# Mutating a nanobody against a bacterial coil containing protein

The target is a bacterial protein known as Coil containing protein.

Target sequence: MKPTLQDILDDIHAAERELQKYEKKYRVRSDSFYECFMAGLIEDAGNFDFQMWAGYCESKRDLEQLYKELVSTQKLVRERSEAMIADNVVVG

Starting nanobody sequence: EVQLVESGGGLVQPGGSLRLSCAASGYTESINEMGWYRQAPGKGREFVAAILGRFVKLYADSVKGRFTISRDNSKNTVYLQMNSLRAEDTAVYYCAATEEDPLEPDYWGQGTQVTVSS

In silico complex, binder last:
């Protein structure tokens, strides 16, 4: 079953709520945490919280990309439909 | 109260596949996240995979690329598709659920045995 834009947006918001819980707990923005985490600059990187936090960062990034792709697909379908209508008008 | 019931475990050869299911019932409206943990004999319980909503998916490094977590449209049933199974995947697999505020699971299933043996 193909996800809708609303489905993806709802899950992006859900991920953001989880990220906010970690940001409040550790007093660091998720983007900054993630950059340091991936660069090996975080002590105790095996910490379960940090593993989960990084996972939510990654999942949100993937969903943001999927959202962008789906929006583009819907735009392309709309433009194709308009082009088909224009062709029919010229013929008709 | 939420109850979690796992199914789909069994005996499989290395390289084989299994699909685990976990059905949640009760007051499921408070469930934020569902997932899978496992415990091998003599070892601690370890994280395997989690899903938040339908599309936010997290995996332990040891299973990335081999296991896939998914959730049906009702969000009350989660699945764990396990491919390319190895002897080291042998464990009791537990379904877990987390309420909106906690960062740790609030509910656990009874577990289903997965055995990967030649």
């Amino acid at each position: 079953m193909k996800p809708t834009l609303q489905d993806i947006l709802d899950d992006i918001h859900a991920a953001e709520r989880e990220l906010q819980k970690y940001e409040k707990k550790y007093r660091v923005r998720s983007d900054s945490f993630y950059e340091c985490f991936m660069a090996g600059l975080i002590e105790d990187a095996g910490n379960f919280d940090f593993q989960m936090w990084a996972g939510y960062c990654e999942s949100k990034r993937d969903l943001e990309q999927l959202y962008k792709e789906l929006v583009s697909t819907q735009k392309l379908v709309r433009e194709r439909s308009e082009a088909m209508i224009a062709d029919n008008v010229v013929v008709g | 109260e939420v109850q979690l019931v796992e199914s789909g475990g069994g005996l499989v050869q290395p390289g084989g596949s299994l699909r685990l299911s976990c059905a949640a019932s009760g007051y499921t409206e408070s469930i934020n996240e569902m997932g899978w943990y496992r415990q091998a004999p003599g070892k601690g319980r370890e994280f395997v995979a989690a899903i938040l909503g339908r599309f936010v998916k997290l995996y332990a490094d040891s299973v990335k690329g081999r296991f896939t977590i998914s959730r049906d449209n009702s969000k009350n049933t989660v699945y764990l598709q396990m491919n390319s199974l190895r002897a080291e995947d042998t464990a009791v697999y537990y379904c877990a659920a987390t309420e909106e505020d906690p960062l740790e699971p609030d509910y656990w299933g009874q577990g289903t045995q997965v055995t990967v043996s030649s």

Every verdict on binding comes from a computed assessment of the interface, and the structures too are predicted, not measured.

1. What does p.Phe55Val do in the binder's CDR2 loop? Phe55 rests against target Pro3, Asp7, Asp11 and Leu63, with a backbone hydrogen bond to Asp11. The mutation is predicted to weaken binding, so the starting design remains the current lead. The variant cannot be placed reliably on the target, but valine is probably too short to cover the surface that the aromatic ring spans.

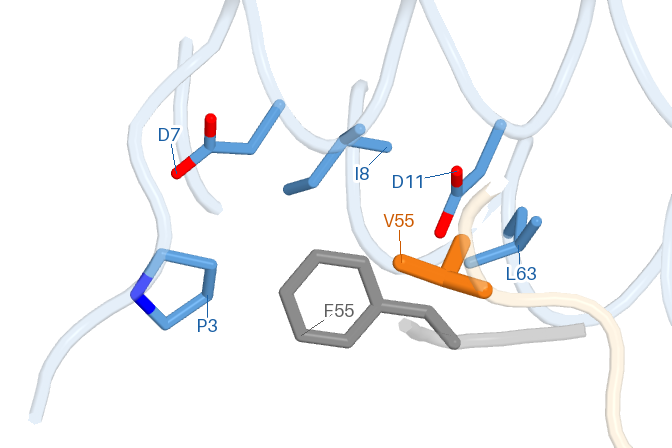
The p.Phe55Val variant is laid onto the earlier pose, with the old side chain gray, the new one orange, and target Pro3, Asp7, Ile8, Asp11 and Leu63 blue. These views use one predicted model apiece and draw its polar contacts as dashes; the text follows the consensus of the predictions, so the two can differ.

2. How does p.Val56His fare one position along? Binder Val56 sits among target Asp11, Ala15, Tyr56 and Ser59, all in helices. Histidine here is computed to be unfavorable and is dropped. No dependable pose emerges, though a rigid, polar ring plausibly fits poorly in a space that accepts a compact hydrocarbon side chain.

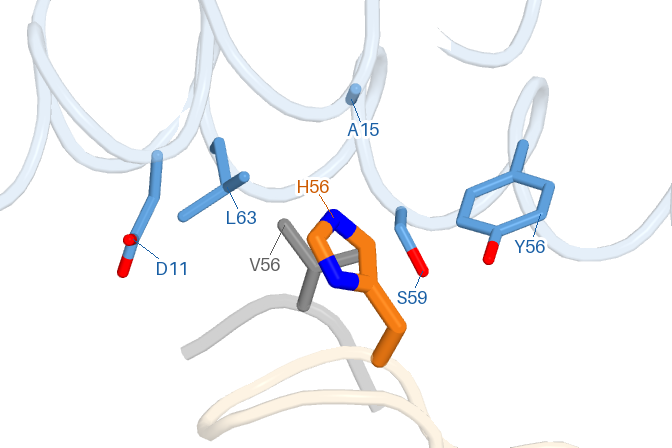
The p.Val56His mutation is shown with target Asp11, Ala15, Tyr56, Ser59 and Leu63.

3. What about p.Val56Ile, which alters the same valine between target Asp11, Ala15, Tyr56 and Ser59? This mutation is predicted to strengthen binding greatly, and the variant becomes the current lead. Ile56 keeps those neighbors and also reaches target Leu63, although binder Lys57 loses its backbone hydrogen bond to target Ser59. The extra carbon likely fills spare room while preserving valine's branched, nonpolar character.

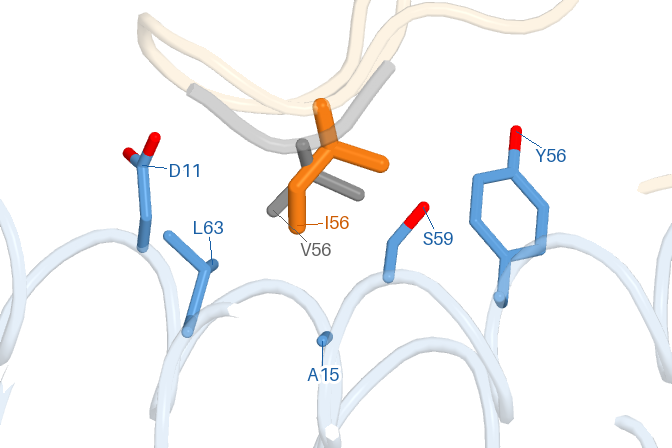
Target Asp11, Ala15, Tyr56, Ser59 and Leu63 are drawn around p.Val56Ile.

4. What happens when p.Ile56Glu puts a charge at this position? The isoleucine contacts target Asp11, Ala15, Tyr56, Ser59 and Leu63. Glutamate is expected to reduce affinity sharply, and Ile56 stays. The modelled pose is too uncertain to read contacts from. A likely explanation is that the carboxylate would have to shed water to enter a partly nonpolar site, close to the negative charge of target Asp11.

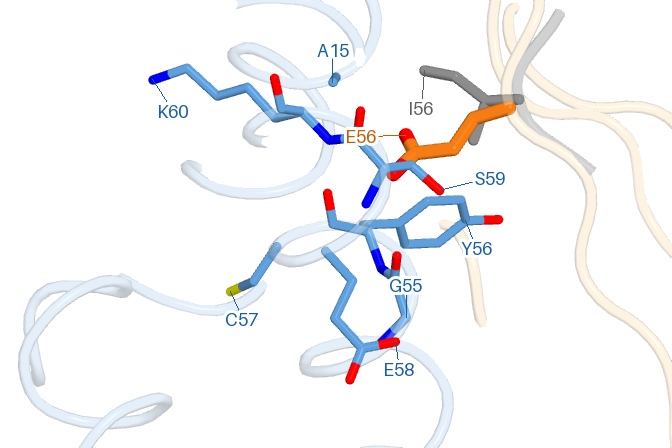
The p.Ile56Glu variant is laid onto the earlier pose beside target Ala15, Gly55, Tyr56, Cys57, Glu58, Ser59 and Lys60.

5. What does p.Glu100Asp change in CDR3? Binder Glu100 only grazes target Lys21. The shorter acid is predicted to be neutral, leaving the current lead in place. Asp100 makes a backbone hydrogen bond to Lys21, while binder Phe55 picks up target Ile8 and binder Leu103 picks up target Lys25. These added contacts bring no evident advantage, perhaps because they are peripheral and the charge is unchanged.

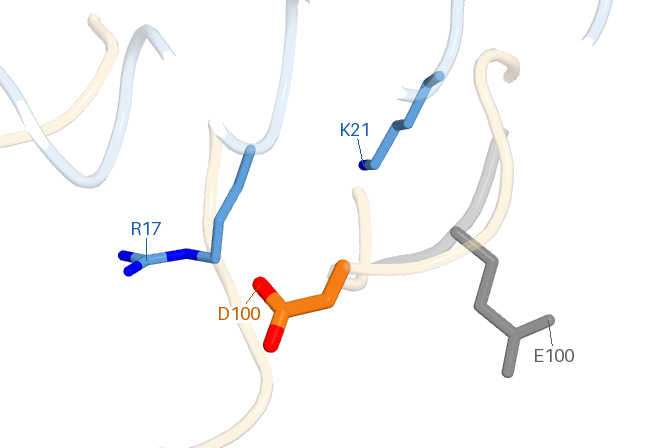
Target Arg17 and Lys21 appear with p.Glu100Asp, with the old binder laid onto the new pose.

6. How does CDR2 respond to p.Arg54Asn? Binder Arg54 lies against target Asp7, forms a salt bridge with it, and has a backbone hydrogen bond to target Asp11. The mutation is predicted to be strongly deleterious and is not kept. Asn54 retains the backbone bond and adds another hydrogen bond to Asp11, and binder Leu103 gains contact with target Lys25. Apparently these do not compensate for losing a long, positive side chain that reaches Asp7.

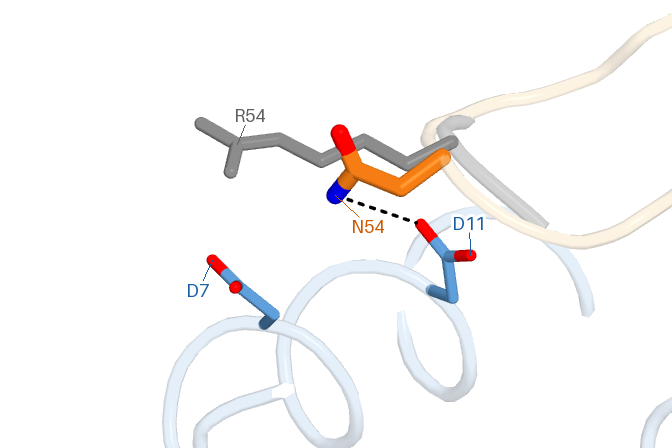
The p.Arg54Asn mutation is shown beside target Asp7 and Asp11.

7. What follows from p.Leu52Gly? In CDR2, binder Leu52 leans on target Ala14, Glu18 and Tyr56. Glycine is computed to be highly unfavorable, so leucine is retained. The variant has no trustworthy placement on the target. Removing the side chain probably leaves a gap, and glycine's flexibility may also loosen the loop that carries binder positions 54 to 56.

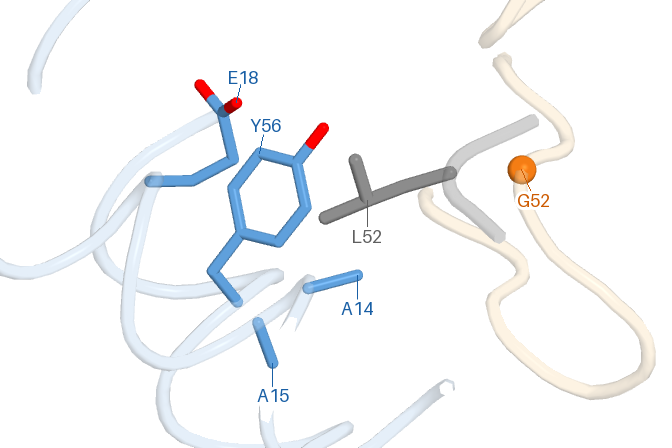
Target Ala14, Ala15, Glu18 and Tyr56 are drawn around p.Leu52Gly.

8. What is the joint effect of p.Glu33Trp + p.Ile56Ser? Binder Glu33, in CDR1, hydrogen bonds to target Tyr56 but lies near the like charge of target Glu18. Binder Ile56 nestles among target Asp11, Ala15, Tyr56, Ser59 and Leu63. The pair is predicted to weaken binding severely and is discarded, with no reliable pose to inspect. Serine may leave the isoleucine's site underfilled, or tryptophan may crowd its neighbors, but their effects cannot be separated.

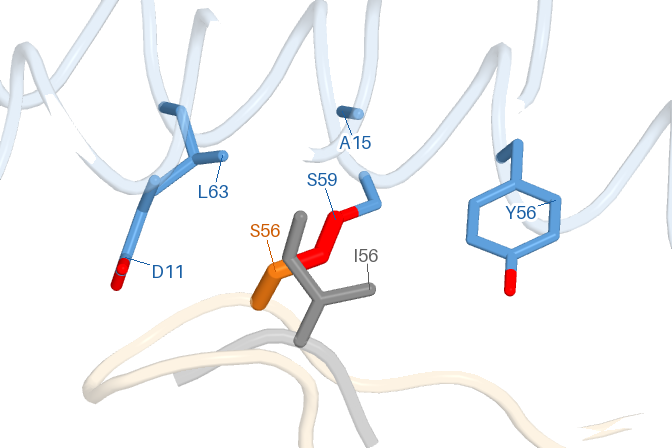
The p.Ile56Ser mutation is shown with target Asp11, Ala15, Tyr56, Ser59 and Leu63.

9. How do two new charges, p.Phe55Lys + p.Pro102Glu, play out? Binder Phe55 covers target Pro3, Asp7 and Asp11 and has its backbone bond to Asp11, while Pro102 in CDR3 just brushes target Lys21. Together the mutations are expected to reduce affinity greatly, and neither is carried forward. Lys55 only skims Pro3 and Asp11, and Glu102 remains marginal at Lys21. Binder Tyr37 gains target Phe48, and binder Ile56 loses target Ser59. Lost aromatic packing is a plausible cause, although the glutamate may contribute.

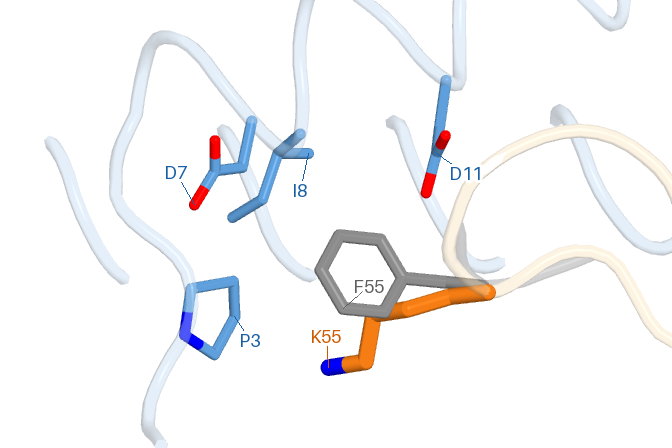
The p.Phe55Lys mutation appears beside target Pro3, Asp7, Ile8 and Asp11.

10. What comes of p.Leu103Asn in CDR3? In the current lead, binder Leu103 has only a glancing contact with target Lys25. Predicted binding is essentially unchanged, and the mutation is not adopted. Asn103 makes a similarly faint contact with target Tyr22, suggesting that neither side chain is buried enough to matter much.

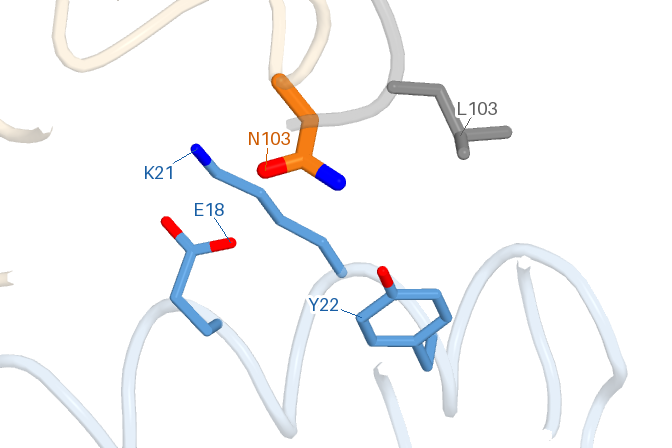
Target Glu18, Lys21 and Tyr22 are drawn with p.Leu103Asn, with the old binder laid onto the new pose.

11. How does serine compare with arginine in p.Arg54Ser? Binder Arg54 supplies packing and a salt bridge at target Asp7, plus the backbone bond to target Asp11. The mutation is computed to be very unfavorable, and the current lead stands. The pose is unreliable, but a small, uncharged serine presumably cannot replace the interaction with Asp7, much as asparagine could not.

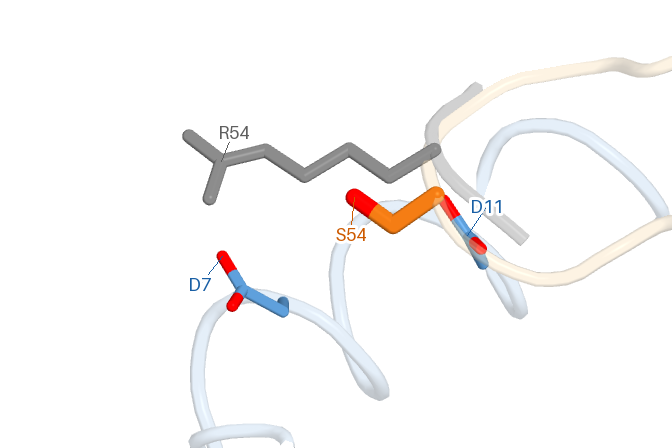
Target Asp7 and Asp11 are shown next to p.Arg54Ser.

12. Where does p.Asn32Met + p.Leu103Lys take the design? Binder Asn32, in CDR1, lightly touches target Ala14, Arg17 and Glu18, and binder Leu103 grazes target Lys25. The combination is predicted to be neutral and is left behind. Met32 still brushes Ala14 and Arg17, while Lys103 finds no consistent partner. Both positions seem to lie on a tolerant rim, though opposing effects could also cancel.

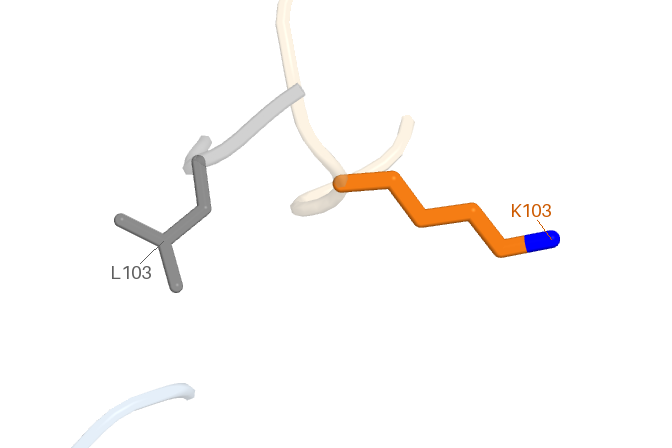
The p.Leu103Lys mutation is shown with the old binder laid onto the new pose and no target residue near enough to draw.

13. What does glutamine do in p.Arg54Gln? Once more, the binder's arginine starts out paired with target Asp7 and bonded through the backbone to target Asp11. The mutation is predicted to weaken binding, though less than asparagine or serine, and is not kept here. Gln54 holds only the backbone bond, and binder Leu103 gains target Lys25. Losing the salt bridge probably explains the cost, which glutamine's greater length may soften.

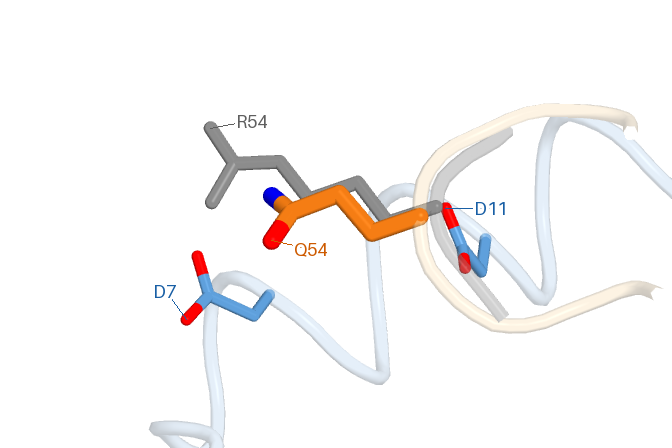
The p.Arg54Gln mutation appears with target Asp7 and Asp11.

14. What is the effect of p.Pro102Leu in CDR3? Binder Pro102 makes only slight contact with target Lys21. Leucine is expected to enhance affinity greatly, and this variant becomes the current lead. Leu102 settles against target Phe48 and Met52, while binder Ile56 gains target Ala14 and binder Leu52 loses target Tyr56. The likely benefit is burial of a hydrophobic patch by a previously underused position, and removing proline may help the loop reach it.

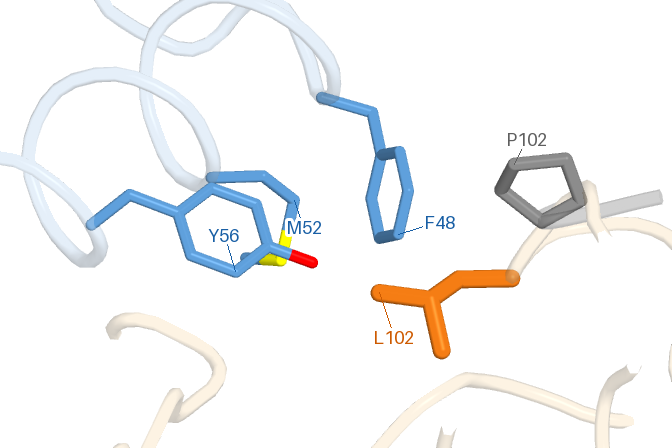
Target Phe48, Met52 and Tyr56 are drawn with p.Pro102Leu, with the old binder laid onto the new pose.

15. How do the adjacent mutations p.Arg54Gln + p.Phe55Tyr behave together? Binder Arg54 forms its salt bridge with target Asp7, binder Phe55 contacts target Pro3, Asp7, Asp11 and Leu63, and both have backbone bonds to Asp11. The pair is predicted to be beneficial and joins the current lead. Tyr55 keeps the ring's contacts and both backbone bonds survive, but the Asp7 salt bridge goes. Binder framework residue Lys64 gains a salt bridge to target Glu58, while binder Leu52 and Ile56 lose target Glu18 and Ala14, respectively. These shifts do not clearly explain the gain. Glutamine alone was unfavorable before Leu102 arrived, and tyrosine is untested alone, so neither can take the credit.

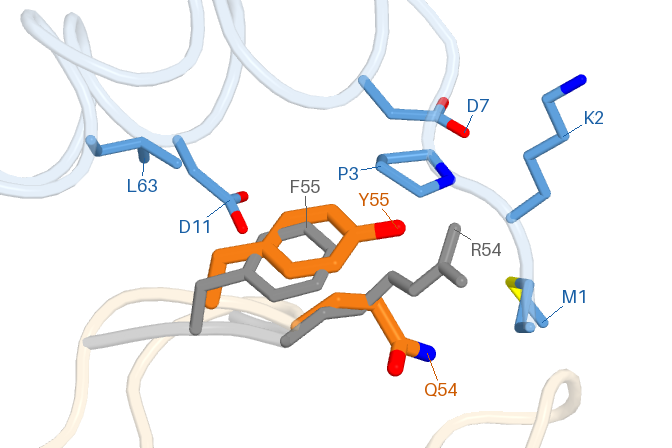
The p.Arg54Gln + p.Phe55Tyr pair is shown with target Met1, Lys2, Pro3, Asp7, Asp11 and Leu63.

16. What happens when p.Glu33Gln + p.Lys57Thr removes two charges? Binder Glu33 rests on and hydrogen bonds to target Tyr56 near negatively charged target Glu18, and binder Lys57 has a backbone bond to target Ser59. The pair is computed to make little difference, so the current lead is retained. Gln33 and Thr57 preserve the contacts with Tyr56 and Ser59, the like-charge pairing disappears, and binder Glu100 gains a salt bridge to target Lys21. The repulsion may have cost little, or the two mutations may offset each other.

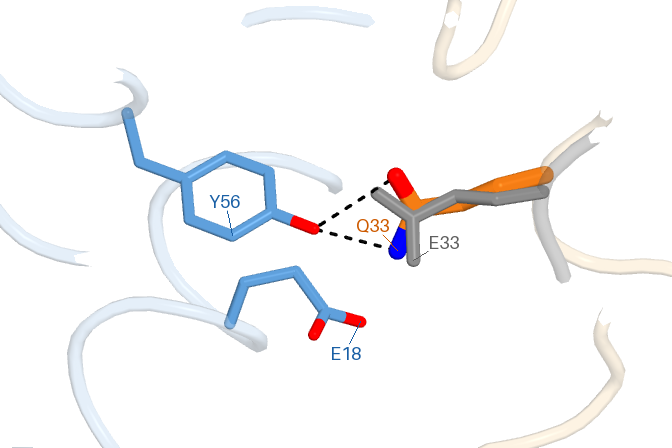
The p.Glu33Gln mutation is shown beside target Glu18 and Tyr56.

The best design overall comes from trial 15 and carries p.Arg54Gln + p.Phe55Tyr + p.Val56Ile + p.Pro102Leu. It is predicted to bind far more strongly than the starting nanobody, and its interface is modelled with confidence.

Final sequence: EVQLVESGGGLVQPGGSLRLSCAASGYTESINEMGWYRQAPGKGREFVAAILGQYIKLYADSVKGRFTISRDNSKNTVYLQMNSLRAEDTAVYYCAATEEDLLEPDYWGQGTQVTVSS

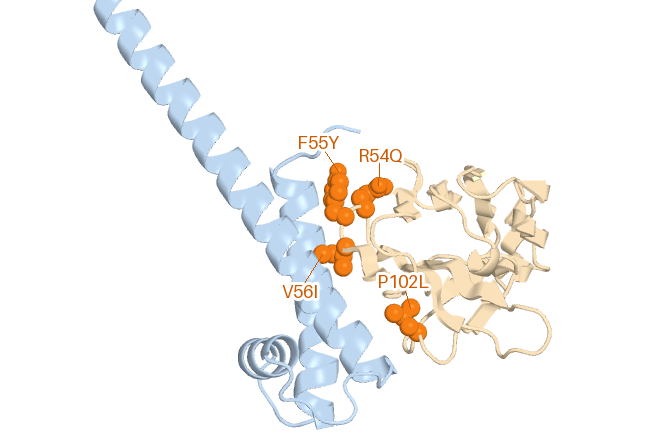
The whole final complex is shown with the target pale blue, the binder pale orange, and the side chains that differ from the start as orange spheres.

Against this target, the predictions favor closely fitted packing from CDR2, supported by a hydrophobic contact from CDR3. Binder position 56 does best with isoleucine, which reaches target Leu63. Position 55 favors an aromatic ring over target Pro3, Asp7 and Asp11, and position 52 favors leucine over glycine beside target Ala14. Leucine at binder position 102 joins framework Phe47 on the target's Phe48 and Met52 patch.

At binder position 54, arginine is favored over every single replacement tried, although glutamine serves in the design that also has Tyr55 and Leu102. The mutations tried at binder positions 32, 100 and 103 leave predicted binding about the same, as does removing the charges at 33 and 57 together. The predictions argue against polar or charged residues at 56, short side chains at 54, losing the ring at 55, and stripping the side chain from 52.